Side-chain edits in a minibinder against a DUF7574 protein

The starting design is a 91-residue helical minibinder that rests its first and third helices against a DUF7574 domain-containing protein from a marine sediment metagenome.

Target sequence: MAGNIYYSPEDFGLKVFAMAEKEPDYDFSMFVVWVDGEGMLFYAEDSGCSCPSPFEDIRHITQLLRIGDDRFGLESFYQTLSAWKEWNEGVSTDYLRRKVREHMEKRSG

Starting binder sequence: MAEAEAKRILRELKAAYREVKEEAKNARTKEERERALENMERYVEALERLIERVEASGSFSEPNLAFLRFMRRLAAKNYRRFKRKFAELGQ

The two are predicted to dock like this:
């Protein structure tokens, strides 16, 4: 099975939950959050030339980062997203941040 | 002033990466590709050394250090992508 985790996330037991993306022109840059059937969130970013498919090197769910239920897991997510945002200054991440926060609040409560 | 110097370093690293990436994207001859890969490798190595120094000294804020680590991942991944692409083209 050669499914791409972004284009065919169901092959990994996932759905795309939310994302941010730079308008593709010559290069792409994407930050994606996936959700599994139990409500766990996983994320990754990828930036590169238009030649390769995004996330082509991810062949297993363990290569994604998971947003843990504790404060450190969410903080790591925010730090990673902020670094991506710094590289992609023109792209808003507000919607993605809000969706993740709301989801994690529901899980804790 | 420490924050201003860190931000200057980050701006220089972004600019240097763009130059190195453009060289790799535009490389056509074997010699150009070898030079581009060499420059990408040097960029990644310099960034690794900077991160080690910053981690040891604690001189960068957490957000700035997180950005350095992001740039290392970006550069290392794309170095591997170009290396693979050029190997395939040379076959």
């Amino acid at each position: 099975m050669a499914g791409n985790i972004y284009y065919s996330p169901e092959d990994f037991g996932l759905k795309v939950f939310a994302m941010a993306e730079k308008e593709p022109d010559y290069d792409f840059s994407m930050f994606v959050v996936w959700v599994d059937g139990e409500g766990m969130l996983f994320y990754a970013e990828d930036s590169g030339c238009s030649c390769p498919s995004p996330f082509e090197d991810i062949r297993h769910i363990t290569q994604l980062l998971r947003i843990g239920d504790d404060r450190f897991g969410l903080e790591s997510f925010y730090q990673t997203l902020s670094a991506w945002k710094e590289w992609n200054e023109g792209v808003s991440t507000d919607y993605l941040r809000r969706k993740v926060r709301e989801h994690m609040e529901k899980r804790s409560g | 002033m420490a924050e201003a110097e860190a931000k200057r370093i980050l701006r220089e690293l972004k600019a240097a990466y763009r130059e190195v990436k453009e060289e790799a994207k535009n490389a056509r001859t074997k010699e150009e590709r070898e030079r581009a890969l060499e420059n990408m490798e040097r960029y990644v190595e310099a960034l690794e050394r900077l991160i080690e120094r910053v981690e040891a000294s604690g001189s960068f804020s957490e957000p700035n250090l997180a950005f350095l680590r992001f740039m290392r991942r970006l550069a290392a991944k794309n170095y591997r992508r170009f290396k693979r692409k050029f190997a395939e083209l040379g076959q």

All structures here are computer models, and every effect on binding is predicted from them rather than measured.

The binder's Lys14, Tyr17, Arg18, Phe67, Phe70, Met71 and Leu74 gather around Trp87 on a target helix. Farther along the binder's third helix, Lys77, Arg81 and Arg84 form salt bridges with an acidic patch made of the target's Asp46 and Glu56. Each design below is built on, and compared with, the best one so far, which I call the parent.

The leucine 74 to isoleucine variant, modelled with the target, is seemingly a weaker binder. Both side chains lie against the target's Ser47 and Trp87, so the contacts at this position don't explain the loss. Isoleucine branches closer to the backbone, and that shape may fit poorly among its current neighbours.

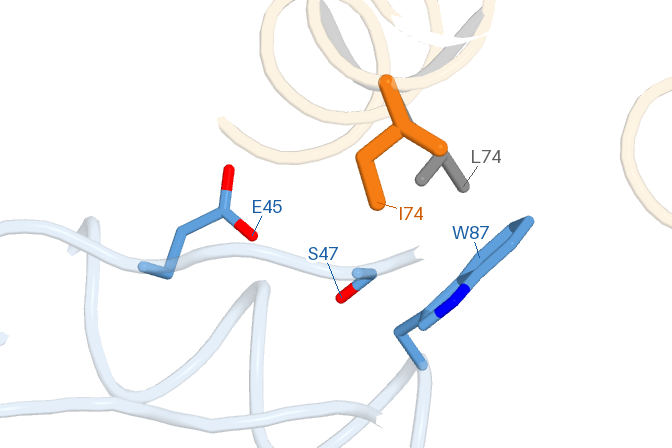
Leucine 74 to isoleucine beside the target's Glu45, Ser47 and Trp87, with the old side chain gray, the new one orange and target residues blue. These views use one predicted model apiece and draw its polar contacts as dashes; the text follows the consensus of the predictions, so the two can differ.

With lysine 77 to arginine, interaction with the target is predicted to be favoured. The lysine pairs only with the target's Asp46. Arginine keeps that salt bridge, adds another to Glu45 and hydrogen bonds to the Ser47 backbone, a bond the binder's Arg81 gives up. Its broad guanidinium group can serve several partners at once, which probably suits this acidic strand. This design becomes the parent.

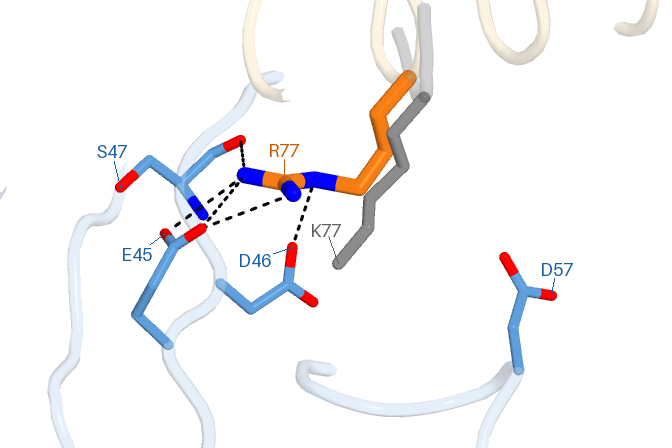
Lysine 77 to arginine, with the target's Glu45, Asp46, Ser47 and Asp57.

Alanine 66 to asparagine together with phenylalanine 67 to asparagine leaves a much weaker predicted binder. Asn66 gains a hydrogen bond to the target's Gln79, but Asn67 only grazes Ala83 and Glu86, where the phenylalanine covered both and reached Trp87. Lost hydrophobic packing is a plausible cause, although the two edits aren't separated.

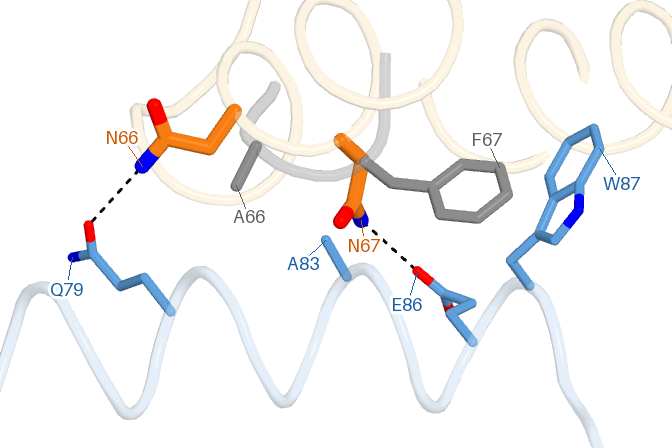
Asparagines at binder positions 66 and 67, with the target's Gln79, Ala83, Glu86 and Trp87.

Applied together, glutamate 55 to arginine and glutamate 62 to threonine are predicted to be detrimental to binding. Position 55, on the binder's second helix, makes no lasting target contact, and position 62 just brushes the target's Gln79 either way. Neither offers a direct explanation.

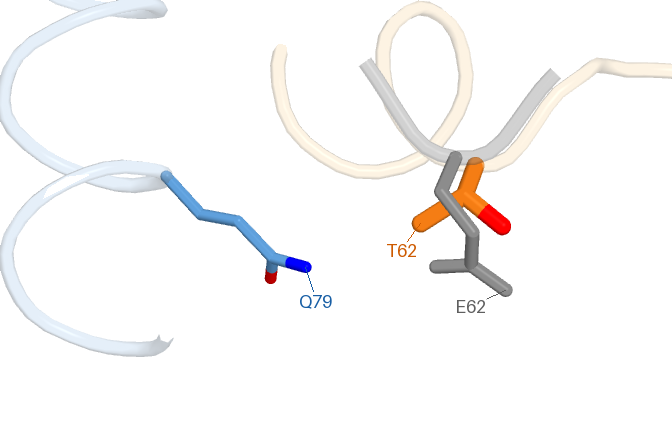
Glutamate 62 to threonine, with the target's Gln79.

The complex with phenylalanine 67 to leucine is likely looser than the parent's. Leucine still sits on the target's Ala83 and Glu86 but no longer reaches Trp87. With the surrounding residues unchanged, the smaller side chain may leave this patch underfilled.

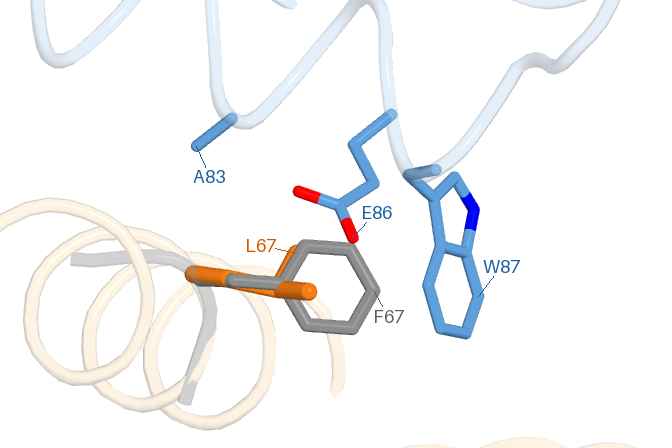
Phenylalanine 67 to leucine, with the target's Ala83, Glu86 and Trp87.

The phenylalanine 70 to leucine variant looks like a much weaker binder in the model. Leucine touches the same target residues as the ring did, Glu45, Ala83, Trp84 and Trp87, while the binder's Leu74 picks up contacts with Glu45 and Asp46. That hints at repacking around a smaller side chain, though it hardly accounts for so large a drop.

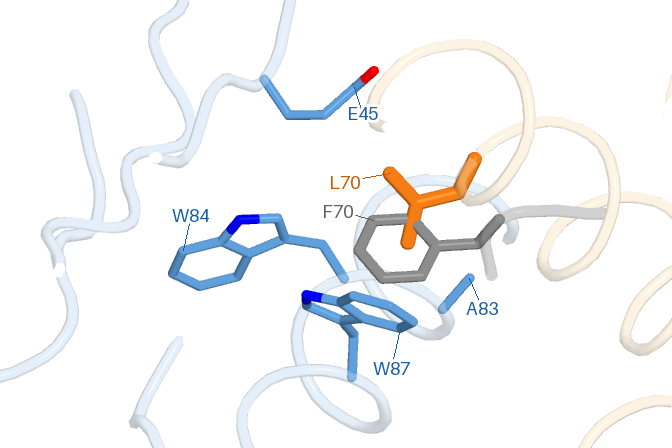
Phenylalanine 70 to leucine, with the target's Glu45, Ala83, Trp84 and Trp87.

When phenylalanine 70 to leucine is combined with leucine 74 to isoleucine, predicted binding is essentially unaffected. Leu70 keeps the target's Glu45, Ala83 and Trp84 but lets go of Trp87, and Ile74 lies on Ser47 and Trp87. Each edit is unfavourable alone, so these residues, one helical turn apart, seem to compensate for each other's shape. The parent stays as it is.

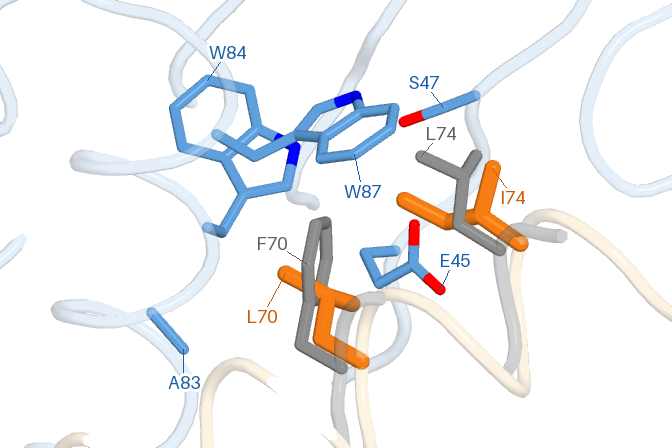
Leucine at binder position 70 and isoleucine at 74, with the target's Glu45, Ser47, Ala83, Trp84 and Trp87.

Pairing phenylalanine 67 to leucine with phenylalanine 70 to leucine leaves a binder predicted to be far weaker. Both leucines keep the target partners of the rings they replace, and the binder's Leu74 again picks up the target's Glu45 and Asp46. Touching the same residues apparently doesn't guarantee an equally good fit.

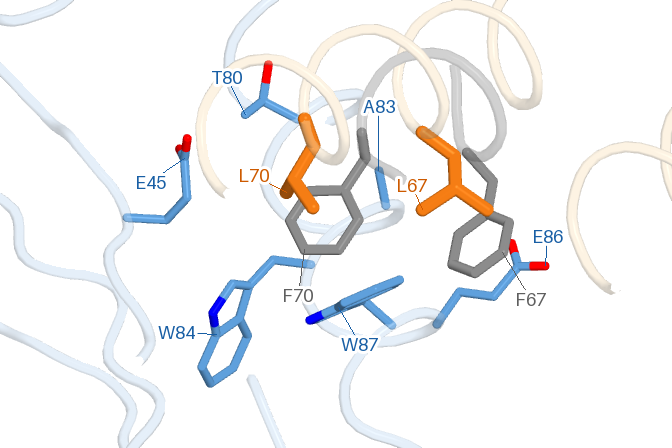
Leucines at binder positions 67 and 70, with the target's Glu45, Thr80, Ala83, Trp84, Glu86 and Trp87.

Phenylalanine 67 to leucine plus leucine 74 to isoleucine is predicted to be strongly detrimental. Leu67 loses the target's Trp87, Ile74 loses Ser47, and the binder's Asn78 drops its hydrogen bond to the Ser47 backbone. With Phe70 still between them, the two edits show no sign of compensating.

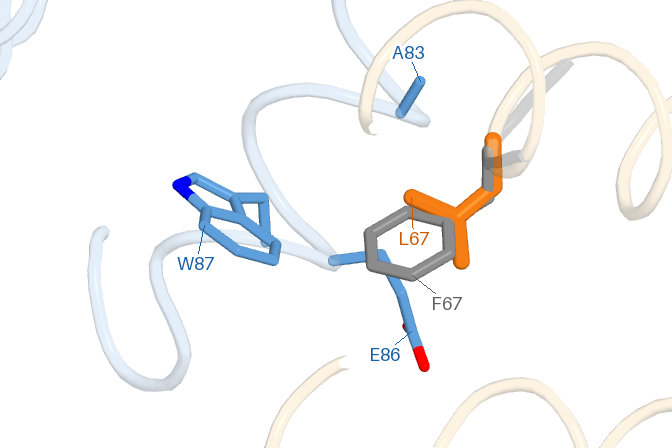
Phenylalanine 67 to leucine in the design that also carries Ile74, with the target's Ala83, Glu86 and Trp87.

With lysine 14 to tyrosine, lysine 21 to histidine, arginine 73 to lysine and asparagine 78 to tyrosine, the complex is likely far looser. In the parent, Lys14 pairs with the target's Glu86 and Glu89, Lys21 pairs with Asp27, Asn78 bonds to the backbone of Ser47 and Cys49, and Arg73 is only lightly involved. Losing those polar links could well matter, but the model finds no reliable placement for this variant, so its contacts can't be read.

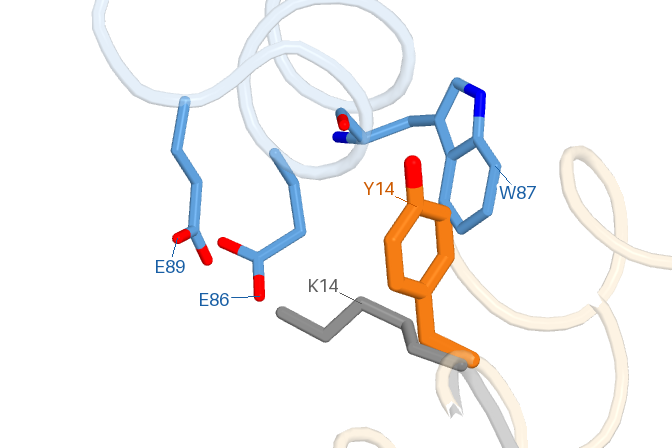
Lysine 14 to tyrosine, with the variant laid onto the parent's pose beside the target's Glu86, Trp87 and Glu89.

The variant carrying phenylalanine 67 to leucine, phenylalanine 70 to leucine, leucine 74 to isoleucine and phenylalanine 82 to methionine is seemingly a stronger binder in the model. Leu67 covers the target's Ala83, Glu86 and Trp87, Leu70 covers Glu45, Ala83 and Trp84, and Ile74 rests on Trp87. Met82 gives up the phenylalanine's contact with the target's Cys49, while the binder's Arg77 gains hydrogen bonds to Ser47 and the Glu45 backbone.

The first three edits are each unfavourable alone, so I infer that the face repacks as a unit, perhaps letting Arg77 settle against the strand. No single edit can take the credit. The salt bridge from the binder's Lys14 to the target's Glu86 disappears here as it does in many weaker designs, which makes it a poor guide. All four edits are carried forward.

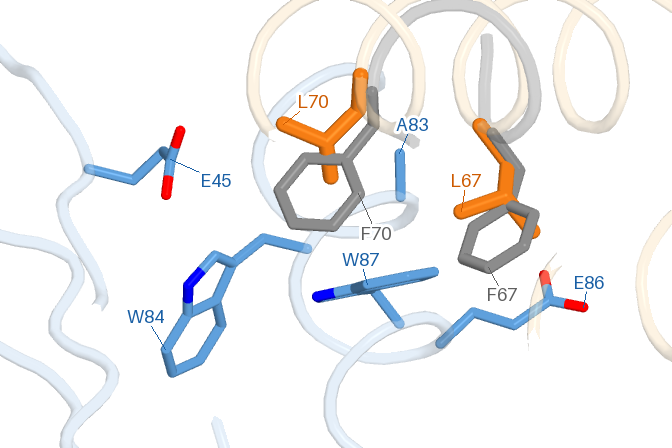
Leucines at binder positions 67 and 70 in the four-edit design, with the target's Glu45, Ala83, Trp84, Glu86 and Trp87.

Under lysine 14 to phenylalanine, alanine 66 to tyrosine, arginine 73 to histidine and arginine 77 to asparagine, interaction is predicted to be heavily disfavoured. The parent uses Lys14 to engage the target's Trp87 and Glu89, Arg73 to pair with Glu45, and Arg77 to hold Glu45, Asp46 and Ser47, while Ala66 sits at the margin. No trustworthy pose emerges. Stripping positive charge from an interface this acidic is a likely contributor.

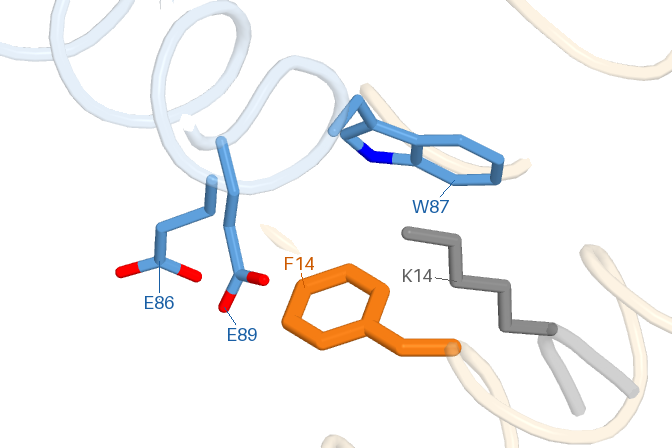
Lysine 14 to phenylalanine, with the target's Glu86, Trp87 and Glu89.

Lysine 7 to arginine with arginine 18 to leucine gives a stronger predicted binder. Arg7 keeps the salt bridge that Lys7 makes to the target's Glu86 in this parent, and position 18 has no persistent target contact before or after. Elsewhere, the binder's Arg84 gains a salt bridge to the target's Glu56, and Leu67 slips off Trp87. The contacts don't show which edit helps, and both pass into the new parent.

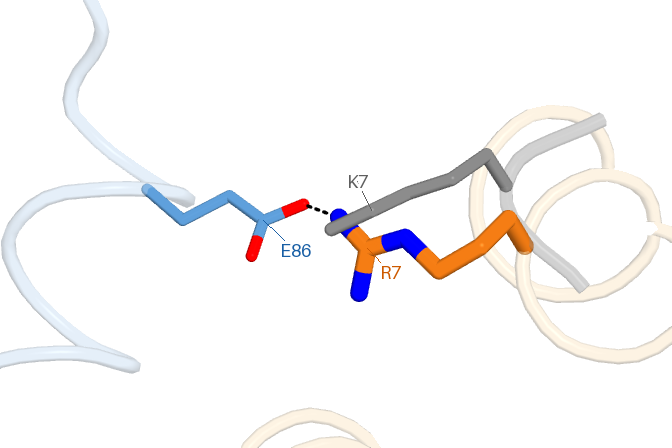
Lysine 7 to arginine, with the target's Glu86.

Together, tyrosine 17 to isoleucine, leucine 70 to arginine, arginine 73 to glutamate and arginine 80 to leucine are predicted to be very detrimental. The binder shifts on the target. Ile17 still meets the target's Trp87, but Arg70 only skims Thr80 and Ala83, Glu73 loses the salt bridge to Glu45, and Leu80 loses a faint contact with Asp57. Putting a charge into the hydrophobic centre and reversing one next to a target glutamate are both plausible causes.

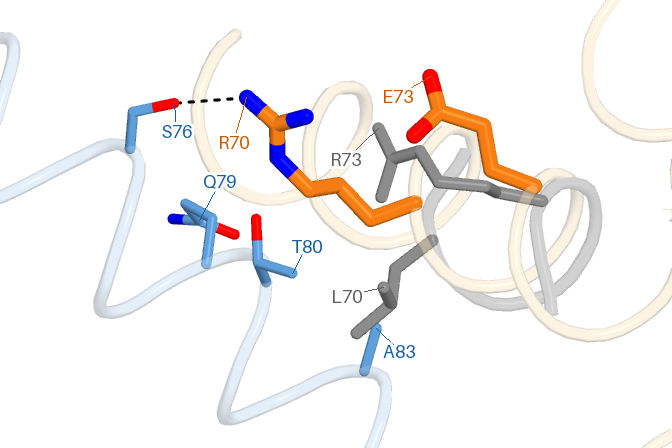
Leucine 70 to arginine and arginine 73 to glutamate, with the old binder laid onto the new pose beside the target's Ser76, Gln79, Thr80 and Ala83.

The complex with alanine 2 to serine and glutamate 3 to aspartate is likely no different from the parent's. Both positions lie at the binder's N-terminus and make no steady contact with the target, which fits a neutral result. Neither edit is kept.

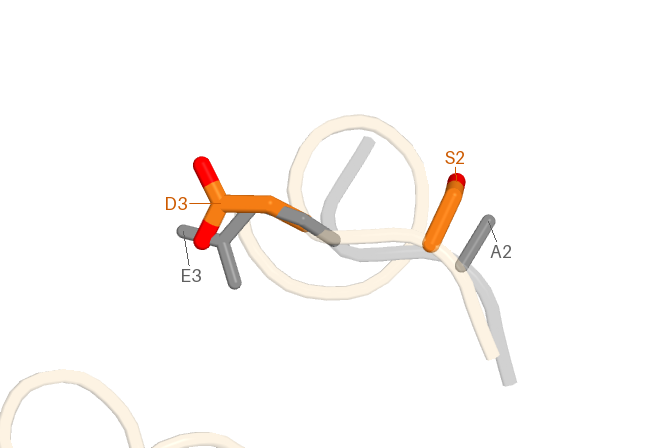
Alanine 2 to serine and glutamate 3 to aspartate, with no target residue close enough to draw.

The variant with glutamate 3 to aspartate and methionine 82 to phenylalanine is seemingly a weaker binder when modelled. The restored ring brushes the target's Cys49 and Ser50, where methionine makes no lasting contact, and Asp3 stays clear of the target. Since Asp3 is tolerated in the previous design, position 82 is the likelier cause, though the contacts don't say why methionine should do better.

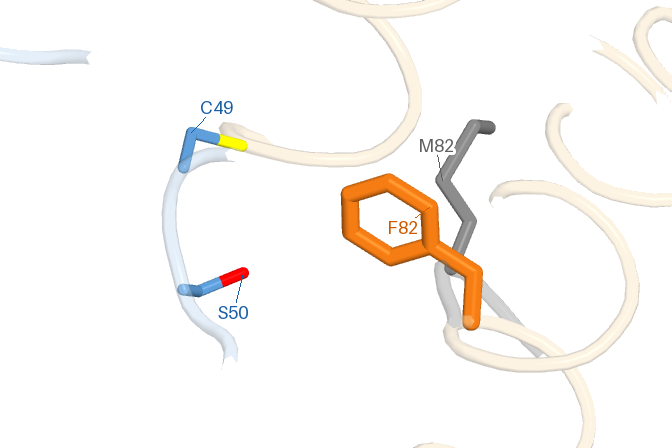
Methionine 82 to phenylalanine, with the target's Cys49 and Ser50.

With lysine 14 to serine, tyrosine 17 to isoleucine, glutamate 62 to leucine and arginine 81 to alanine, binding is predicted to be strongly disfavoured. In the parent, Lys14 and Tyr17 both lie on the target's Trp87, Arg81 ties into Asp46, Asp57 and the Ser47 backbone, and Glu62 is peripheral. The variant has no dependable pose, perhaps because shorter side chains weaken the tryptophan site and the acidic patch at once.

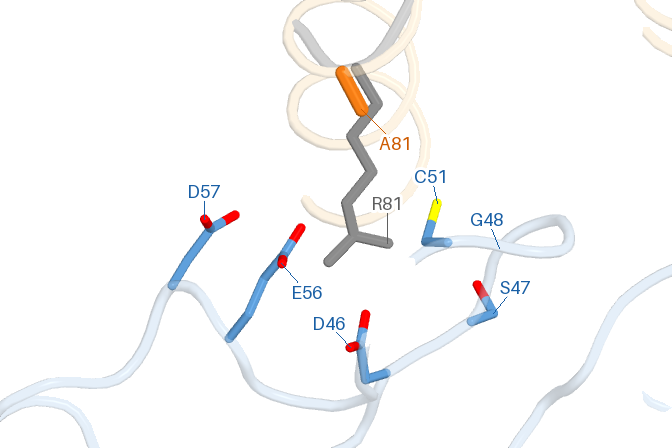
Arginine 81 to alanine, with the variant laid onto the parent's pose beside the target's Asp46, Ser47, Gly48, Cys51, Glu56 and Asp57.

Lysine 14 to tyrosine, lysine 21 to arginine, glutamate 62 to arginine and arginine 77 to tyrosine leave a far weaker predicted binder, again without a convincing pose. The edits at 21 and 62 keep or add positive charge, but the tyrosines can't reproduce the salt bridges from Lys14 to the target's Glu89 or from Arg77 to Glu45 and Asp46. This suggests that where a charge sits matters, though the four effects can't be untangled.

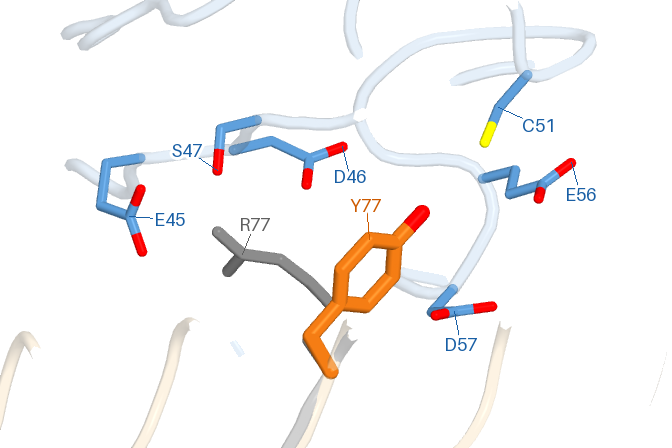
Arginine 77 to tyrosine, with the variant laid onto the parent's pose beside the target's Glu45, Asp46, Ser47, Cys51, Glu56 and Asp57.

The best design overall carries Arg7, Leu18, Leu67, Leu70, Ile74, Arg77 and Met82. It is predicted to bind far better than the starting design, and its interface is modelled with confidence.

Final binder sequence: MAEAEARRILRELKAAYLEVKEEAKNARTKEERERALENMERYVEALERLIERVEASGSFSEPNLALLRLMRRIAARNYRRMKRKFAELGQ

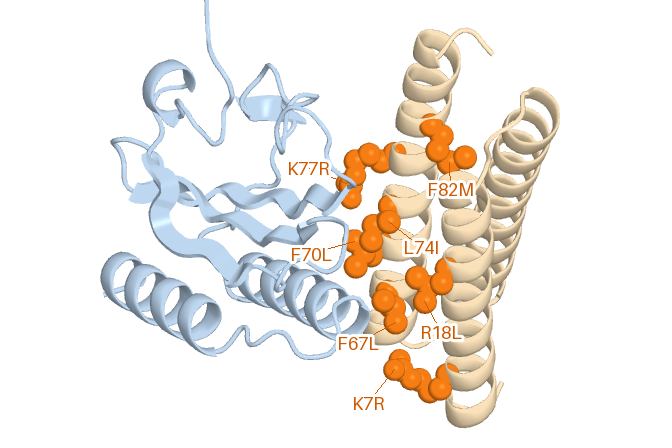
The whole final complex, with the target pale blue, the binder pale orange and side chains that differ from the start as orange spheres.

For this target, the predictions favour a hydrophobic centre with positive charges around it. The binder's Tyr17, Met71, Ile74 and Lys14 enclose the target's Trp87, while Leu67 and Leu70 cover Ala83 and its neighbours. Positions 67, 70 and 74 need nonpolar side chains chosen as a set, and the leucine, leucine, isoleucine arrangement does best in the company of Met82.

Around that centre, the models favour long basic side chains. The binder's Arg73, Arg77, Arg81 and Arg84 line the target's Glu45, Asp46, Glu56 and Asp57, with arginine at 77 the one gain shown by a single edit. On the first helix, Arg7, Lys14 and Lys21 meet the target's Glu86, Glu89 and Asp27.

The predictions argue against polar or charged residues at binder positions 67 and 70, and against trading Lys14, Arg77 or Arg81 for uncharged side chains, although those warnings come from designs with several edits. They also argue against judging a packing edit only in isolation, since one that costs predicted binding alone can belong to a better combination.